Antibody Fv substitutions against a DinB family protein

The target is a DinB family protein from Actinomycetes: MASPGPVTRDLLETFDDVHSRTFACLDGLTDTEYLWEPVASCMTLRADTNGVFRADPRPAGDVRPAPFTTIAWRIWHIGADCLRGYGRFFEDESQSGDRHLWPGTATEGIQMLADDWSRFRNRVEALGDDRLLQPIGPRAGAYGHESYLLLALHALDEAAHHGAELGVLRDLYHHGFAA

The starting Fv, numbered sequentially along each chain: VH: QVQLQQSDAELVKPGASVKISCKASGYNFDDYDAHWAKQKPEQGLEWIGYIDIDYDESKYNEKFKGKATLTADKSSSTAYMQLNSLTSEDSAVYFCKREDYIHWGQGTTLTVSS VL: DIQMTQSPASLSVSVGETVTITCRASENIKKSVAWYQQKQGKSPQLLVYAASFLLDGVPSRFSGSGSGTQYSLKINSLQSEDFGSYYCQHQGQDYLTFGGGTRLEIK

Modelled complex:
Amino acid sequence: MASPGPVTRDLLETFDDVHSRTFACLDGLTDTEYLWEPVASCMTLRADTNGVFRADPRPAGDVRPAPFTTIAWRIWHIGADCLRGYGRFFEDESQSGDRHLWPGTATEGIQMLADDWSRFRNRVEALGDDRLLQPIGPRAGAYGHESYLLLALHALDEAAHHGAELGVLRDLYHHGFAA
Amino acid sequence: QVQLQQSDAELVKPGASVKISCKASGYNFDDYDAHWAKQKPEQGLEWIGYIDIDYDESKYNEKFKGKATLTADKSSSTAYMQLNSLTSEDSAVYFCKREDYIHWGQGTTLTVSS
Amino acid sequence: DIQMTQSPASLSVSVGETVTITCRASENIKKSVAWYQQKQGKSPQLLVYAASFLLDGVPSRFSGSGSGTQYSLKINSLQSEDFGSYYCQHQGQDYLTFGGGTRLEIK
């Protein structure tokens, strides 16, 4: 297996550091904590009559203050909403499934996040330095003129930003926060 | 195969309303915004607006606010554009397109005639 | 609003000639420019994206160039199937803007 170029190597090493910190942060997460609502009216996962969980959509418009979320919703946001969503710029677009579907248990939710993370990482690795520096292309719409490197950096930014939010939510929970 | 199939041509009277459909297939409808454009005979293309289907949120070119209303039905994978208070200036071909650069509907001809 | 000014509005040329169509943006659009060909009664078809990248399957006689506010589509050695209308497009974060178009007609 050929060694990755220096851009790919440094990018993926940073991505792996964020991965390690995020998943360490999620160690020991219970279903009760996963769905804990720190305040009233959180965005969360909700089950239908068949027991299938879906992530709440963001409200339309510019709602202030921004709605708070459960840990489960935030995990879904990193996984399906960001990492899986960005993956569509790499794949044939047929039949990718409903991105709002997400597991209602902590163990399954963490595993699905790990799977979304691994798939995105593998796509970036497969590009190599030369392709990474080229435009994504016409399927990416407004982002089509931007490089795959910028997309990967944006994904890294989202993962690090929201991974840190998970840490804060867990700290609040374990210190007995109640609104 | 990504396809955007628009509804048939319409002949309507001034003052009426019309609703043009754009049925999507070959991809996850919720994953891409849908855009609409107007082209009068022998004239250029004019952007009307888009709908973010996942969040059910629309934005419009200022020229078309109050004229056009964009909606979508996730269950049927169909985007809609309603045009109100029609005049002869609304006679045009209307296109839907996916937010990428590639995929356009075939166009729907609207004729507003008294 | 970013405006796209496209010129010329029409051209009458012969097969085999070389044509350049230009598009000027009212401000720097960072190569976020596409070029479309539209045949009578058809929807637009993408030729070039990101100012200079040719879509797979588009003949190599087409090329795009430019940066900042100035962009061009060049057609070398025109073929009979190249006659029709051409549009530049800028896609912003939450809007689209089209150039006024160029009708390319046989002399």

Every structure and binding outcome here comes from computation rather than experiment.

The first candidate introduces light Y49->N, and what you get is a predicted decline in binding. This framework tyrosine lies against G137 and P138 in a target loop, whereas the smaller, polar asparagine reaches only P138. Light F53 leaves target P135 for G137 and P138, and light L55 also meets P138. Meanwhile heavy Y101 loses its hold on that proline, including a backbone-to-backbone hydrogen bond. A flat ring suits a glycine-proline surface, and removing it seems to unsettle the surrounding contacts.

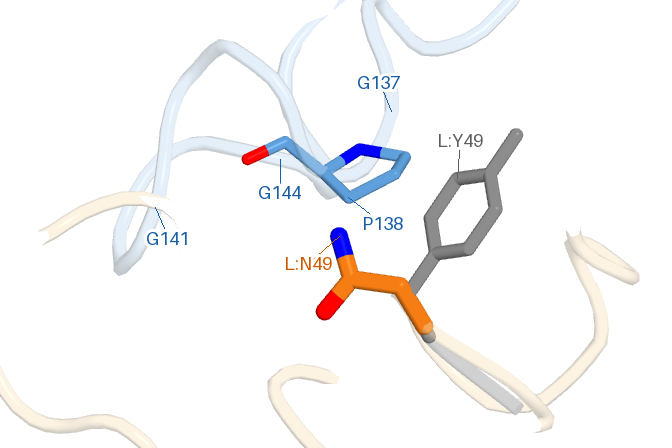
Light Y49->N beside target G137, P138, G141 and G144, with the old side chain in gray, the new one in orange and target residues in blue. Only one of the repeated predictions is pictured each time, with dashes for its possible hydrogen bonds; a bond that most other predictions lack is treated as absent in the text.

Engineered into the running best, still the starting Fv, heavy D54->G loosens predicted binding. The CDR-H2 aspartate rests against target H100 and hydrogen bonds to it, while glycine only grazes it. The substitution does remove a negative charge from near target D81, and heavy D31 gains a contact with target R88, but apparently neither makes up for the lost hydrogen bond. Glycine may also leave the loop more flexible.

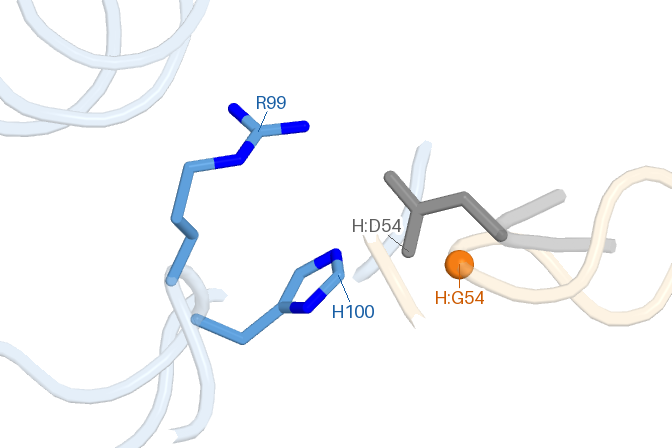
Heavy D54->G, shown with target R99 and H100.

If the binder is given light Y49->V, it will likely bind the target far worse. Valine still touches target G137 and P138, so the local contacts do little to explain the size of the drop. Elsewhere, heavy D54 fits less closely against target H100 and heavy Y55 loses target P57, although heavy Y101 picks up target A142 and light L55 reaches P138. My inference is that a short, branched side chain cannot cover the loop as a ring does, so hydrophobicity alone is not enough.

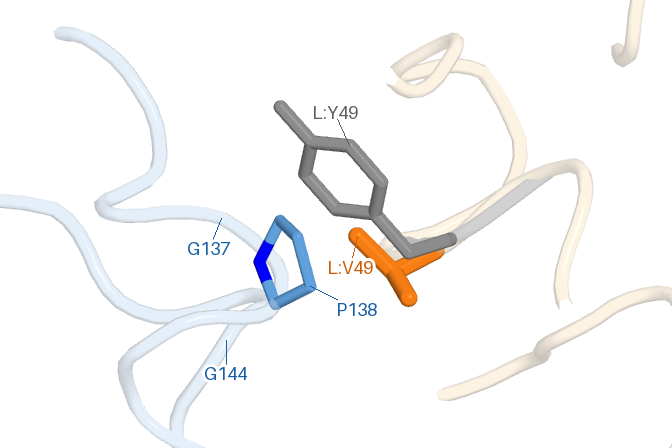
Light Y49->V, shown with target G137, P138 and G144.

Introduce light G92->T and the prediction is an improvement in binding. Both glycine and threonine at this CDR-L3 position only brush target A142, and neighboring light Q91 actually loses its contact with target G141. The contacts therefore don't explain the gain. Threonine permits fewer backbone conformations than glycine and might steady the loop, but that is a guess. This candidate becomes the running best.

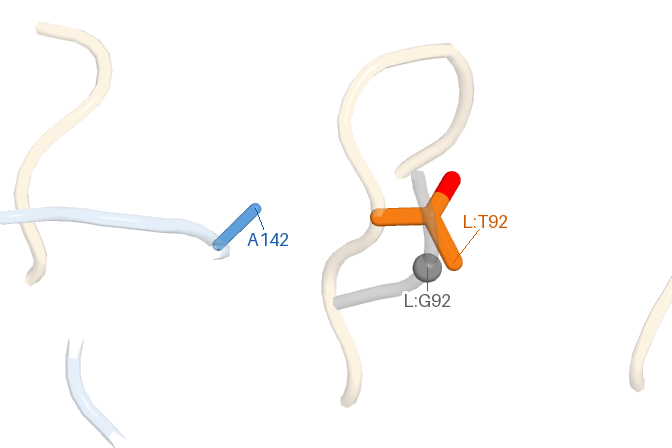
Light G92->T, shown with target A142.

Added on top of light T92, heavy Y101->E tightens modelled binding again. In the running best, this CDR-H3 tyrosine touches target P138 and G141, with a backbone-to-backbone hydrogen bond to the first and another hydrogen bond to the backbone of the second. Glutamate keeps both interactions with P138 and gives up those with G141, which light Q91 now touches again. A negative charge may suit a loop that carries target R139, although no salt bridge appears. The running best now holds both light T92 and heavy E101.

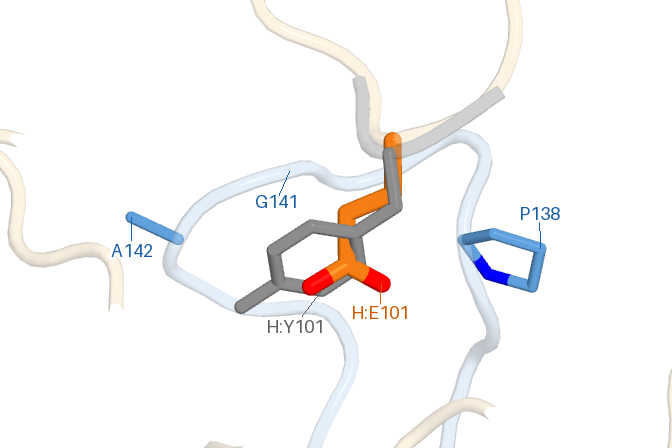
Heavy Y101->E, shown with target P138, G141 and A142.

Give that binder heavy D100->N and it is expected to bind worse. Aspartate and asparagine both sit against target R139, so the contacts look unchanged. The two side chains are nearly the same shape, which leaves charge as the most obvious difference. An acid can attract an arginine without forming a close salt bridge, and the neutral amide probably forfeits that attraction. The aspartate stays.

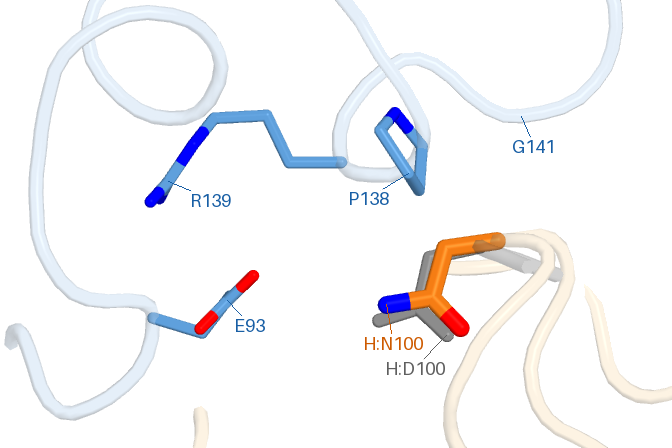
Heavy D100->N, shown with target E93, P138, R139 and G141.

With heavy E101->R, what you get is a decline in predicted binding. Arginine keeps the contact and backbone hydrogen bond with target P138, and even restores a hydrogen bond to the backbone of G141. Tyrosine made such a bond too, yet glutamate beats both without it. Charge offers a more consistent reading: near target R139, the negative side chain does better than either the neutral or the positive one. An extra hydrogen bond is no guarantee of a better design.

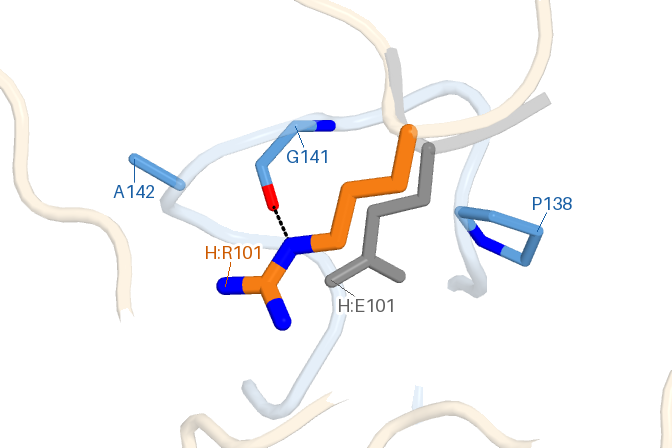
Heavy E101->R, shown with target P138, G141 and A142.

Engineered into the running best, light Q91->F leaves computed binding about where it was. Phenylalanine meets target G141 and A142 just as this CDR-L3 glutamine does, and heavy I102 gains a contact with target R139. These small target residues seem to accept either a polar amide or an aromatic ring as a neighbor. With no clear gain, the glutamine is kept.

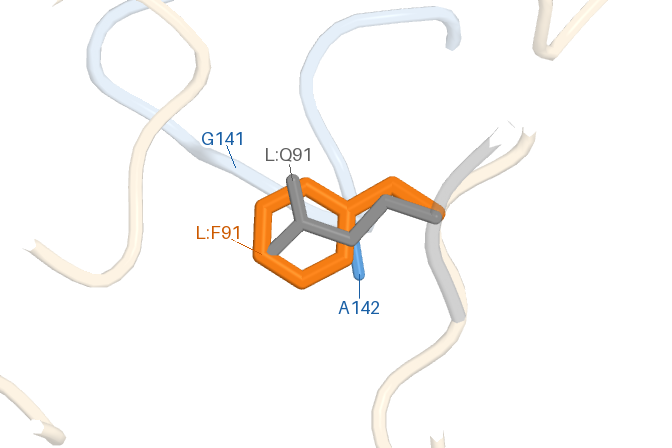
Light Q91->F, shown with target G141 and A142.

If the binder is given heavy Y55->D, it will likely bind much as before. The CDR-H2 tyrosine leans against target R58, while the shorter aspartate makes no lasting contact with the target. Aromatic rings often pair well with arginine, but this pairing appears to contribute little, since it can disappear at no clear cost. The running best is unchanged.

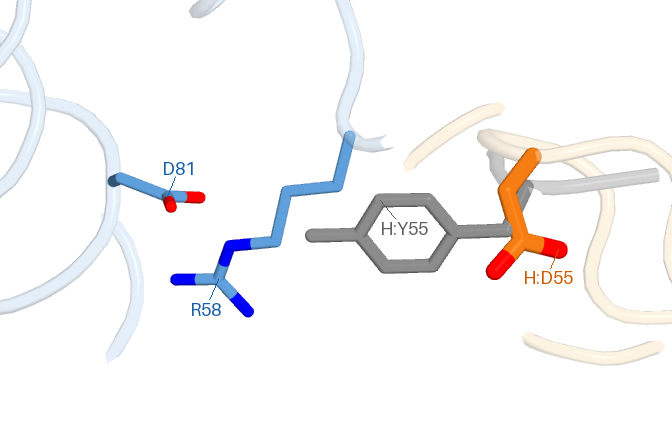
Heavy Y55->D, shown with target R58 and D81.

Introduce light Q93->F and there is no real shift in predicted binding. In the running best, this CDR-L3 glutamine touches target Y143 and hydrogen bonds to it. Phenylalanine cannot make that side-chain bond, but it lies against both Y143 and A142. It looks like an even exchange of a polar interaction for more nonpolar surface, and it is not carried forward.

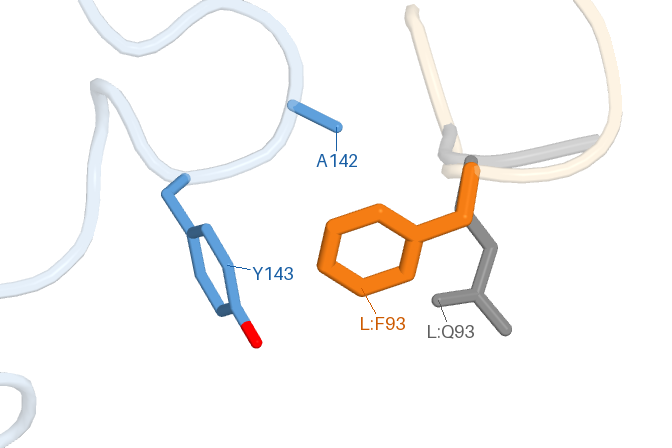
Light Q93->F, shown with target A142 and Y143.

Placed in the running best, heavy D31->Y roughly preserves modelled binding. The CDR-H1 aspartate forms a salt bridge with target R99, which tyrosine replaces with broader contact across target R88, Q95 and R99. At the same time, heavy D54 forms its own salt bridge with R99. Either change could be compensating, so this candidate does not show that R99 can go without an acidic partner. Heavy D31 remains.

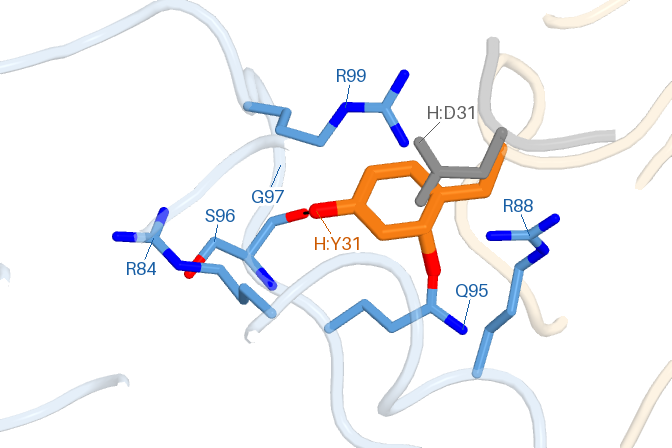
Heavy D31->Y, shown with target R84, R88, Q95, S96, G97 and R99.

Give the binder light F53->H and it is expected to bind about equally well. Both rings rest against target P135 from CDR-L2, suggesting that a smaller, more polar ring can do the job. The salt bridge between heavy D54 and target R99 appears here too, on the other chain from the substitution, with no net benefit. Phenylalanine is retained.

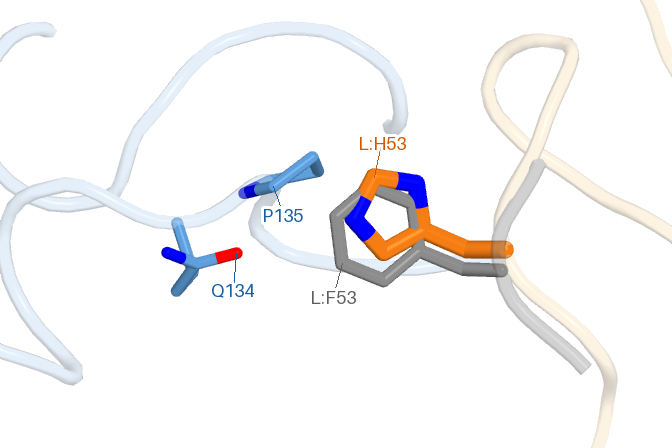
Light F53->H, shown with target Q134 and P135.

With light S32->N, the prediction is essentially no change in binding. Serine and asparagine at this CDR-L1 position each touch target H145, and the amide adds no hydrogen bond to the target. There seems to be room for a somewhat larger polar side chain but no reward for it, so the serine stays.

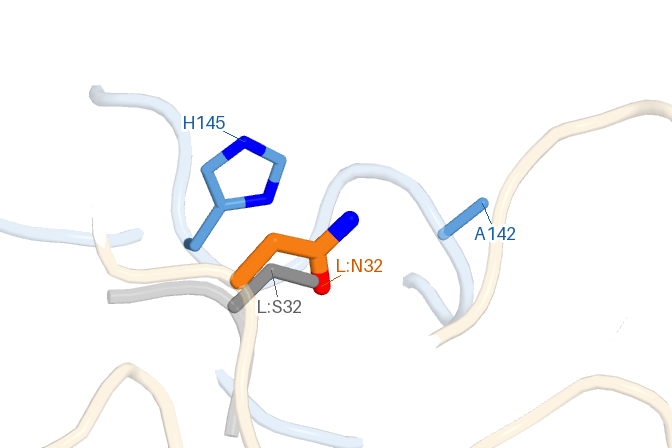
Light S32->N, shown with target A142 and H145.

Engineered into the running best, light Y49->F maintains predicted binding. Phenylalanine covers target G137 and P138 as tyrosine does, lacking only the hydroxyl. Set beside the losses with asparagine and valine, which were made in the starting Fv, this suggests that the aromatic ring is the part that matters. Tyrosine is kept.

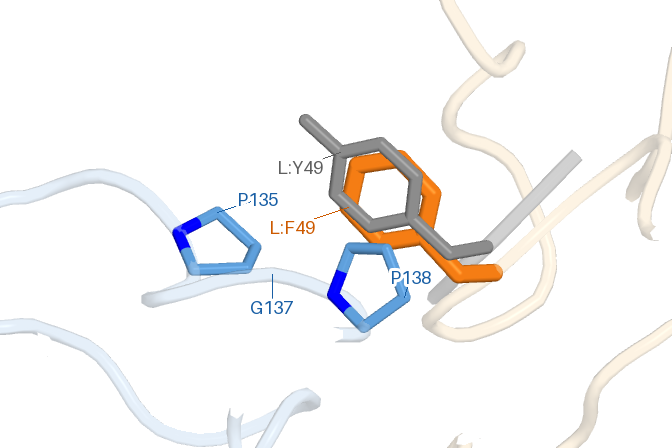
Light Y49->F, shown with target P135, G137 and P138.

The best design overall carries light G92->T/heavy Y101->E. It is predicted to bind far better than the starting Fv, and its interface is modelled with confidence. Its sequence is: VH: QVQLQQSDAELVKPGASVKISCKASGYNFDDYDAHWAKQKPEQGLEWIGYIDIDYDESKYNEKFKGKATLTADKSSSTAYMQLNSLTSEDSAVYFCKREDEIHWGQGTTLTVSS VL: DIQMTQSPASLSVSVGETVTITCRASENIKKSVAWYQQKQGKSPQLLVYAASFLLDGVPSRFSGSGSGTQYSLKINSLQSEDFGSYYCQHQTQDYLTFGGGTRLEIK

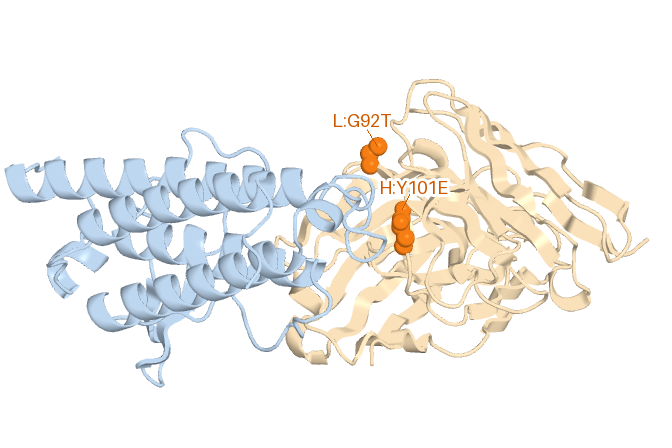
The whole final complex, with the target in pale blue, the binder in pale orange and the side chains that differ from the start as orange spheres.

The predictions favor a binder that closely covers the target loop from P135 to H145, especially P138. That means an aromatic ring, tyrosine or phenylalanine, at light 49, with light L46 and heavy I102 also against the proline and the backbone of heavy 101 hydrogen bonded to it. Near target R139 they favor acidic side chains, aspartate at heavy 100 and glutamate at heavy 101. They also prefer threonine to glycine at light 92, for reasons the contacts leave open, and an aspartate at heavy 54 that can hydrogen bond to target H100.

Light 32, 53, 91 and 93 and heavy 31 and 55 each tolerate the one alternative tried, with no clear predicted gain. The changes to avoid, going by these models, are a small nonaromatic side chain at light 49, glycine at heavy 54, a neutral amide at heavy 100 and a positive charge at heavy 101.